Side-chain replacements in a nanobody against a radical SAM protein

The target was a radical SAM protein, or possibly one domain of it, from the TACK group of archaea. The site combined a helical surface of basic and hydrophobic side chains with a loop near the C-terminus.

Target sequence: MGTGERWSVGPDVVRLARKLALGCRLYFSGDALNSEGRKLFEEMARKLIYEHPELKGVVTRARRNPTLCNVLKVLERVLGEEAEKLVREGVEGPYAW

Starting nanobody: QVQLQESGGGLVQPGGSLRLSCAASGRISSDSWTSWFRQAPGKEREFVAVASESMSDIFYADSVQGRFTVSRDDAKNTVYLQMNSLKPEDTAVYYCAIWDFDVRVGLAVYWGQGTQVTVSS

Structure prediction before any mutation:
Amino acid sequence: MGTGERWSVGPDVVRLARKLALGCRLYFSGDALNSEGRKLFEEMARKLIYEHPELKGVVTRARRNPTLCNVLKVLERVLGEEAEKLVREGVEGPYAW
Amino acid sequence: QVQLQESGGGLVQPGGSLRLSCAASGRISSDSWTSWFRQAPGKEREFVAVASESMSDIFYADSVQGRFTVSRDDAKNTVYLQMNSLKPEDTAVYYCAIWDFDVRVGLAVYWGQGTQVTVSS
């Protein structure tokens, strides 16, 4: 968890998180990550845990059960309030693309 | 920066087919999505399709599912929209767009100029 004066997450982690959040219709099948979504999530998760080992718990829960809800909890740690907005845009707004 | 130009539109009878092309004037980032939108007269622009960077995941609007197919030819740096079983309600200007995630801040979206598709008996 980021503390002090600045939260720091690498740009690759942020990019992957935005792709997953905005791309819910591409990367989820039913309620869970599909094959391509799991590849993106794992790439992001490995980089995230390297930078922030304290997030291993929330990442492990999403690895075990990669529902949108569990994945979103990880994305919120990376993107903050932007995560839910992007997920909503990717799920509810085909015209927002 | 990528510049996009659509082509392949035209006048077609109901039930007919058209293939739209979207030629890019630069390298399409490996970290980008390609998409199609359309806009009918007097209506808001509407989503048609989006494909992941690998083209392994493609999402279509309900109104075109099963009739339209997105594909890409990397050698020609071109994205295609194959439109089959066309209906009058498919009449619109069709736009391609590229969503480039390979940027340091936010997301870059590049739009083509559009190509007219008219489905009329």
């Amino acid at each position: 968890m980021g503390t002090g004066e600045r939260w720091s997450v690498g740009p690759d982690v942020v990019r992957l998180a935005r792709k997953l959040a905005l791309g819910c219709r591409l990367y989820f099948s039913g309620d869970a990550l599909n094959s391509e979504g799991r590849k993106l999530f794992e790439e992001m998760a490995r980089k995230l845990i390297y930078e922030h080992p304290e997030l291993k718990g929330v990442v492990t829960r999403a690895r075990r059960n990669p529902t949108l809800c569990n994945v979103l909890k990880v994305l919120e740690r990376v993107l903050g309030e932007e995560a839910e907005k992007l997920v909503r845009e990717g799920v509810e707004g085909p015209y927002a693309w | 920066q990528v510049q996009l130009q659509e082509s392949g539109g035209g006048l077609v009878q109901p039930g007919g087919s058209l293939r739209l092309s979207c030629a890019a004037s630069g390298r399409i980032s490996s970290d980008s999505w390609t998409s199609w939108f359309r806009q009918a007269p007097g209506k808001e622009r509407e989503f048609v399709a989006v494909a992941s960077e690998s083209m392994s995941d493609i999402f279509y609007a309900d109104s075109v599912q099963g009739r339209f197919t997105v594909s890409r030819d990397d050698a020609k740096n071109t994205v295609y929209l194959q439109m089959n079983s066309l209906k009058p309600e498919d009449t619109a200007v069709y736009y391609c767009a590229i969503w480039d995630f390979d940027v340091r801040v936010g997301l870059a979206v590049y739009w083509g100029q559009g190509t007219q598709v008219t489905v009329s008996s």

Numbering is sequential along each chain, not by an antibody scheme. All structures and binding outcomes were computed, and none was measured in the lab. Each trial was built on and compared with the parent, meaning the best design up to that point.

1. Versus the parent, D31E/V50M was predicted to bind about equally well. In CDR1, the longer E31 kept the salt bridges to target R15 and K19, while M50 in CDR2 covered target L26 and W97 as valine had. The pose shifted, but the chemistry at both positions was conserved, and the parent stayed.

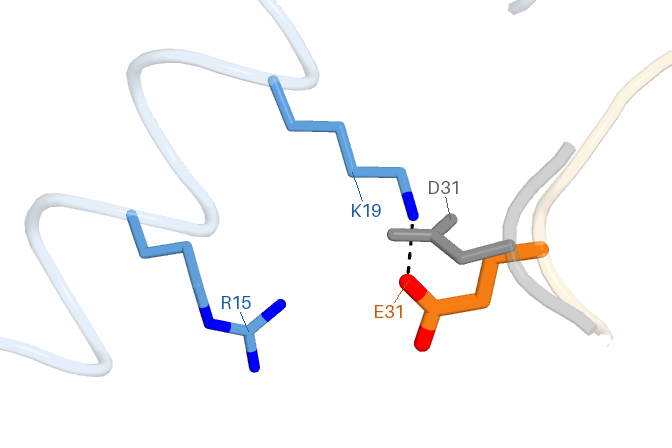
D31E near target R15 and K19, with the old binder laid onto the new pose, the old side chain gray, the new one orange and target residues blue. In every panel, a dashed line is a polar contact in that particular model; a bond that most other predictions lack is treated as absent in the text.

2. F101Q/G106R, both in CDR3, seemed to hurt predicted binding badly. Binder F101 had packed against target R15, K19 and L22, and G106 had grazed target R18. The variant could not be placed reliably. Losing the ring and adding positive charge beside an arginine were both plausible causes.

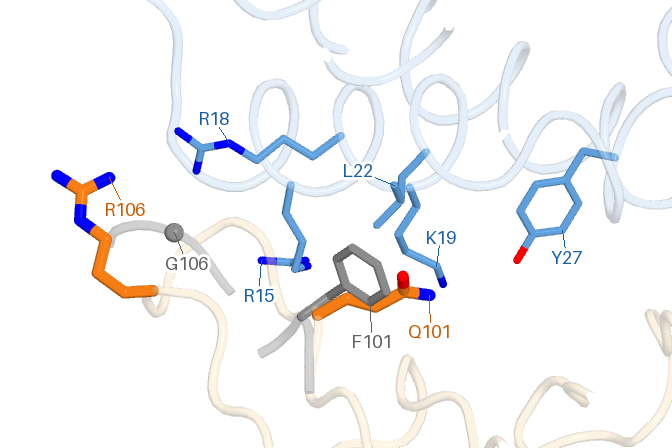
F101Q/G106R laid onto the earlier pose, with target R15, R18, K19, L22 and Y27.

3. E53Y/F101Q likely made a far poorer binder than the parent. No dependable pose emerged. Tyrosine could not reproduce the salt bridge from binder E53 in CDR2 to target K19, and glutamine again put a polar amide where a ring had rested on target L22.

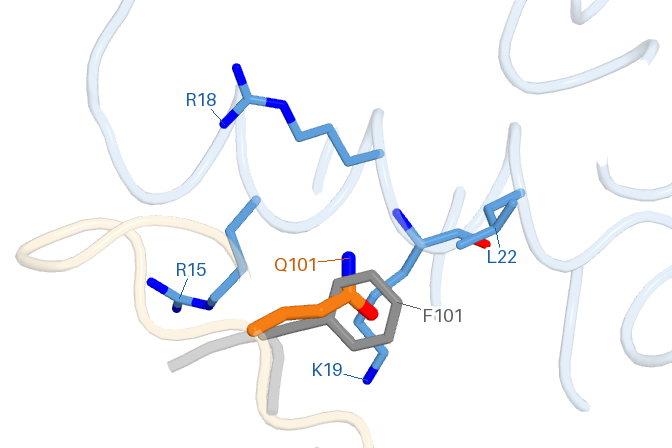
F101Q laid onto the earlier pose, with target R15, R18, K19 and L22.

4. S56G/W99K was expected to leave the binder far less potent. Binder S56 in CDR2 had hydrogen-bonded to target E36, and W99 in CDR3 had packed on target L22 and W97. The new pose was uncertain, but lysine would presumably suit that greasy patch poorly.

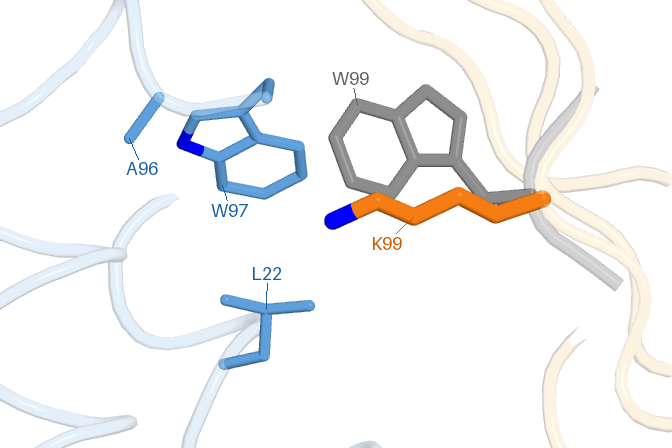
W99K laid onto the earlier pose, with target L22, A96 and W97.

5. D31S/S52T was predicted to be the stronger binder, and became the parent. Binder S31 gave up the salt bridges to target R15 and K19, while T52 in CDR2 packed on K19, where serine had only brushed target L26. In the shifted pose, binder F59 gained packing on L26 and F101 on target R18, and binder E53 moved away from the like charge of target E36. These gains may have outweighed the lost salt bridges and the lost hydrogen bonds to target Y27 and E36.

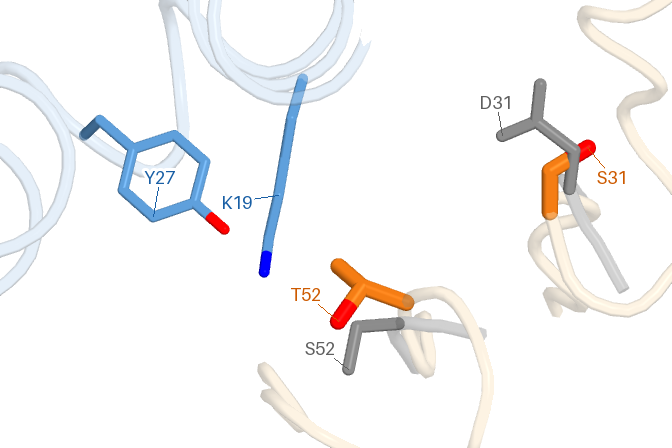
D31S/S52T with target K19 and Y27, the old binder laid onto the new pose.

6. E53K/F101V seemed to damage predicted binding severely. Binder E53 had been pairing with target R15 and K19, so lysine probably turned attraction into repulsion. Valine also offered less surface than F101 had laid on target R18 and L22. With no trustworthy pose, both explanations remained inferences.

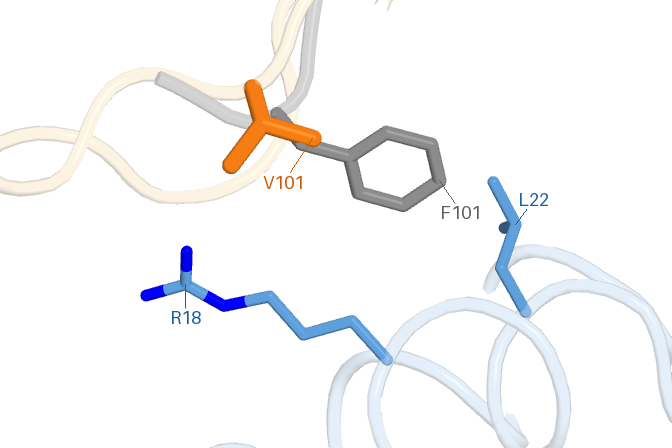
F101V laid onto the earlier pose, with target R18 and L22.

7. M55P/W99I/R104E likely gave a better binder, and was carried forward. The smaller I99 kept target L22 and W97 but let go of Y95, which binder L107 picked up. E104 in CDR3 just reached target R18, and the charge reversal may have suited that basic surface. Binder V103 also gained a backbone hydrogen bond to R18. Position 55 in CDR2 had no lasting contact before or after.

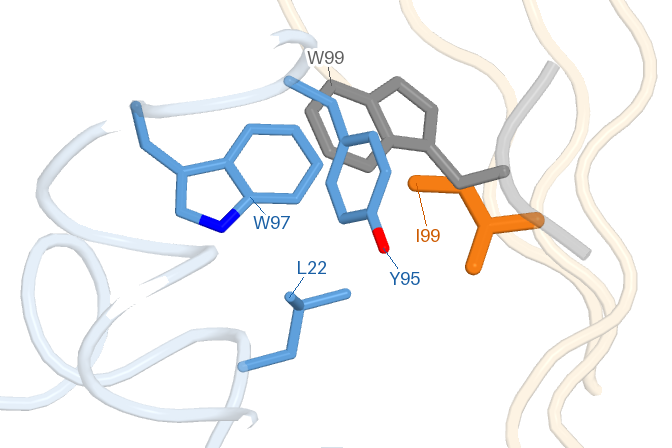
W99I with target L22, Y95 and W97.

8. W33F/S54P was expected to make the binder less potent. In CDR1, F33 kept target K19, G23 and W97 and added L22, but lost L26 and Y27, perhaps because one ring could not span what the indole had. Binder E53 switched its salt bridge from K19 to target R15. Position 54 in CDR2 stayed clear of the target.

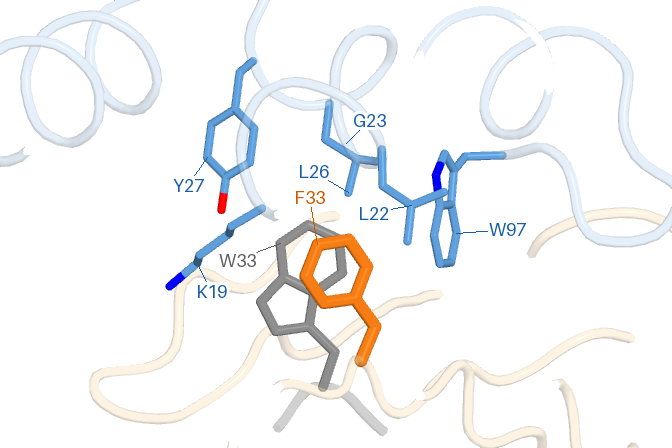
W33F with target K19, L22, G23, L26, Y27 and W97.

9. W33F/V103P/E104D was predicted to be a much weaker binder. Besides shrinking the ring at 33, it put proline, which lacks a backbone NH, where binder V103 had made a backbone hydrogen bond to target R18. It also shortened the neighboring acid. No reliable pose was available to separate these effects.

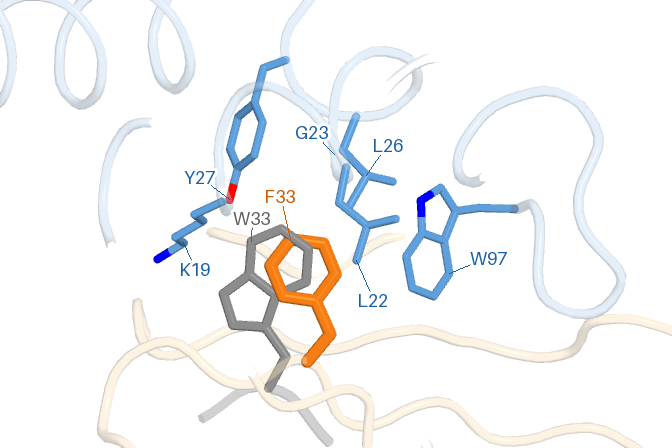
W33F among target K19, L22, G23, L26, Y27 and W97.

10. F59E/F101L/L107I seemed to hurt greatly in the prediction. Binder F59 in CDR2 had covered target L26, Y27 and E36, whereas glutamate hardly reached L26. L101 packed on and hydrogen-bonded to target R18 but lost K19 and L22, and I107 in CDR3 lost target L86. Packing thinned at every replaced position, which probably explained the drop.

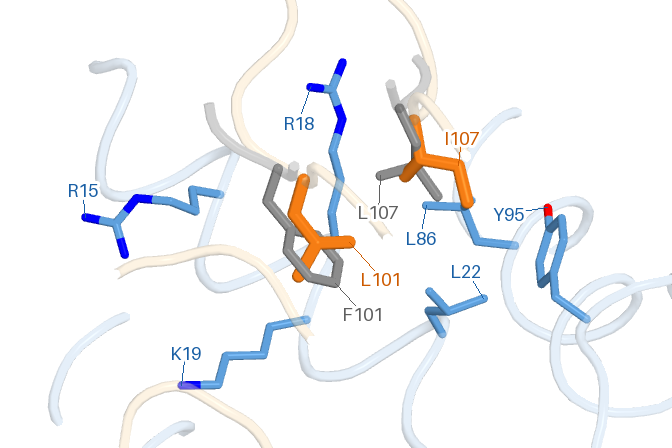
L107I/F101L with target R15, R18, K19, L22, L86 and Y95.

11. V50L/F59Y/G106S likely made a poorer binder than the parent. Binder L50 kept valine's partners, but Y59 held only target L26, losing Y27 and E36. S106 lost glycine's backbone hydrogen bond to target R18, although binder V105 gained one. The reduced packing at 59 was a plausible contributor.

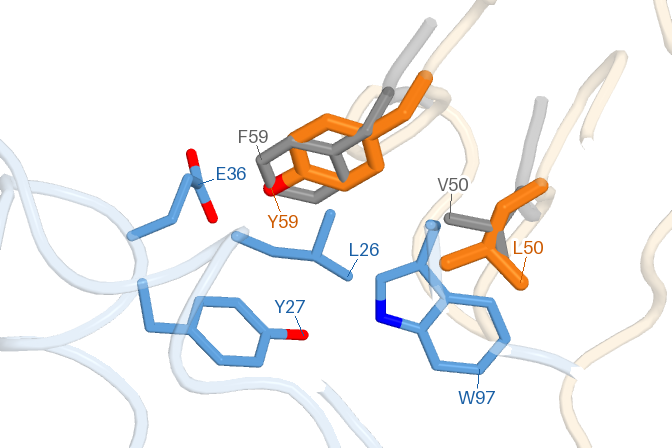
F59Y/V50L with target L26, Y27, E36 and W97.

12. S31I/I99F/D102E was expected to lower potency. Binder I31 kept the contacts serine had by then made with target R15 and K19, F99 added target Y95, and E102 in CDR3 formed a salt bridge with R15. Elsewhere, binder F59 lost target E36 and L107 lost Y95. The contacts did not clearly explain the decline.

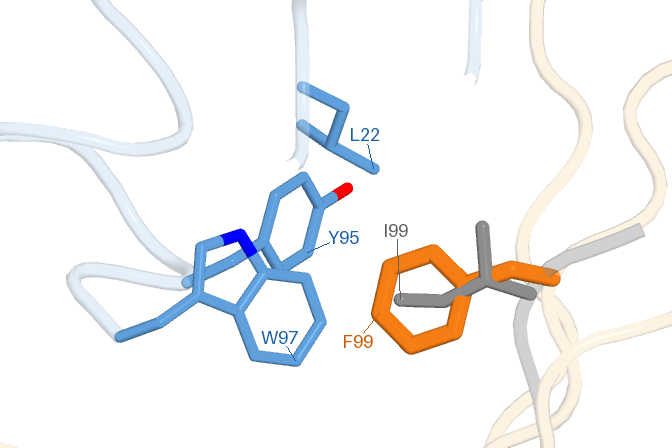
I99F with target L22, Y95 and W97.

13. S31R/G106D was predicted to be by far the weaker binder. Binder R31 gained a salt bridge to target D12, but sat close to target R15 and lost the backbone hydrogen bond to K19. D106 lost its bond to target R18 and approached target E82. Each new charge thus met a like charge, probably at a cost.

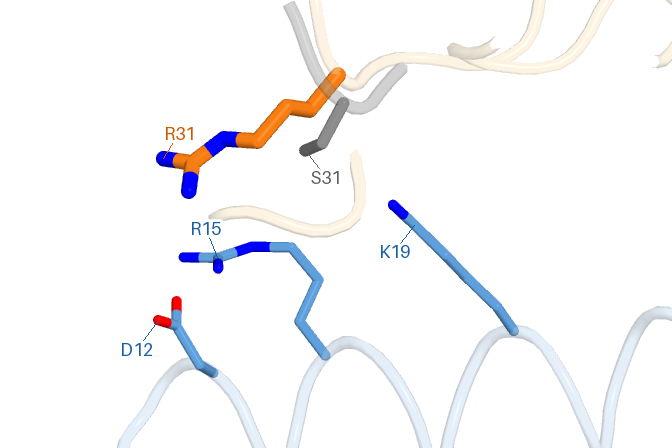
S31R with target D12, R15 and K19.

14. I99W/E104R seemed to hurt predicted binding. Binder W99 regained target Y95 while binder L107 and V109 lost it, and R104 made a backbone hydrogen bond to target R18. Since this undid trial 7 except for M55P, that gain apparently depended on I99, E104 or both.

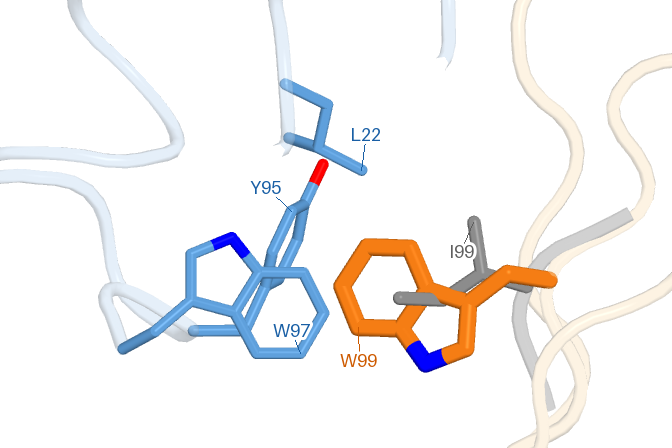
I99W with target L22, Y95 and W97.

15. S31Y/W33K/V105D likely gave a much poorer binder, with no credible pose. Lysine replaced the indole that had spread from target K19 to W97, plausibly a serious loss. Tyrosine also added bulk beside target R15, and aspartate replaced a CDR3 valine that had only skimmed target R18.

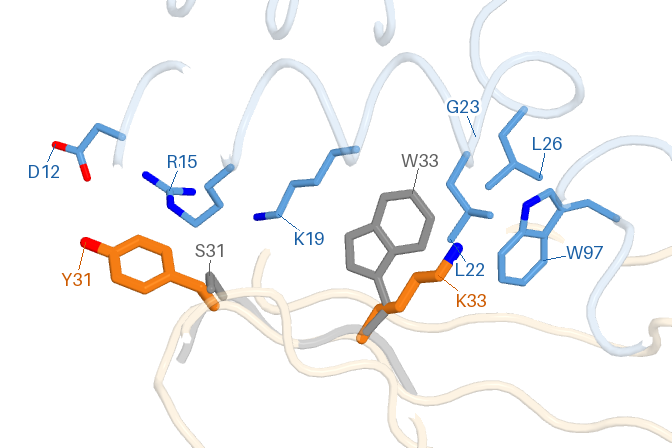
W33K/S31Y laid onto the earlier pose, with target D12, R15, K19, L22, G23, L26 and W97.

16. S54P/D57A was expected to make the binder more potent, and became the parent. Binder D57 in CDR2 had sat near the like charge of target E36, whereas alanine packed against it. Relief of that repulsion was the simplest explanation, though P54, still without steady contact, may have stiffened the loop. The gain came despite binder L107 losing target Y95.

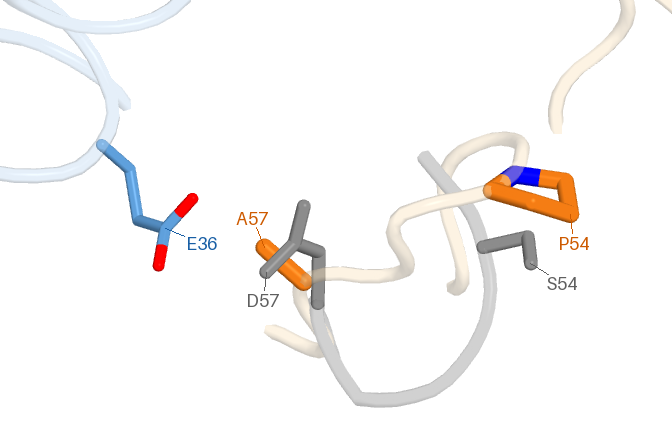
D57A/S54P with target E36.

17. V50P/F101Y/D102N was predicted to bind far more weakly, and its pose was unresolved. Proline may have distorted the backbone where binder V50 met target L26 and W97. Tyrosine added a hydroxyl to the ring lying on target R15, R18, K19 and L22, and asparagine removed the charge that binder D102 had paired with R15.

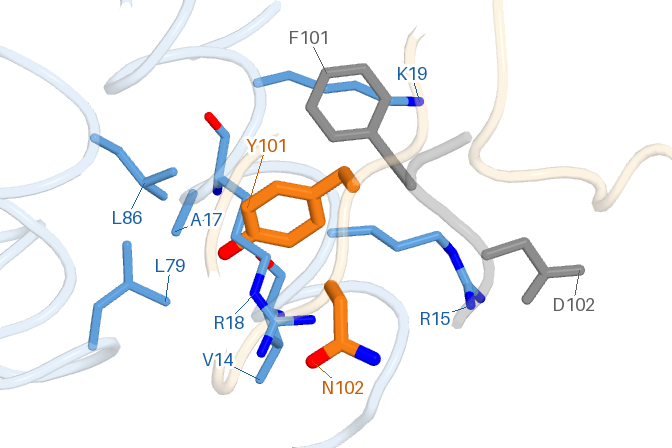
F101Y/D102N laid onto the earlier pose, with target V14, R15, A17, R18, K19, L79 and L86.

The best design came from trial 16 and carried D31S/S52T/S54P/M55P/D57A/W99I/R104E. It was predicted to bind far better than the start, with a confidently modelled interface.

Final nanobody: QVQLQESGGGLVQPGGSLRLSCAASGRISSSSWTSWFRQAPGKEREFVAVATEPPSAIFYADSVQGRFTVSRDDAKNTVYLQMNSLKPEDTAVYYCAIIDFDVEVGLAVYWGQGTQVTVSS

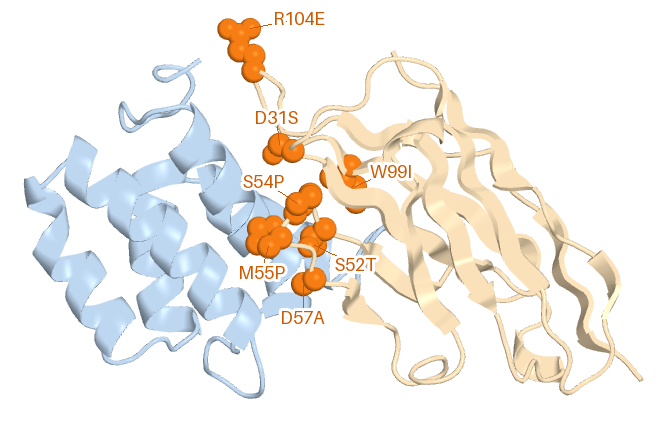
The final complex, target pale blue and binder pale orange, with side chains that differ from the start as orange spheres.

Replacements always came in groups, so single-position preferences remained inferences. The predictions favored an aromatic core of binder W33 across target K19, G23, L26, Y27 and W97, binder F59 on L26, Y27 and E36, and binder F101 on R15, R18, K19 and L22. Every variant that altered one of these rings fared worse. Around them, aliphatic binder V50 and I99 met target W97, and L107 met target L22 and L86, while binder V109 and framework F37, F47 and W111 covered the target's C-terminal loop.

At the edges, the predictions favored acids at binder 53 and 102 facing target K19 and R15, a small serine at 31, glycine at 106 with its backbone bonded to target R18, and a small neutral residue at 57 beside target E36. They disfavored lysine in the hydrophobic core, positive charge near target R15, R18 and K19, and acids near target E36 or E82.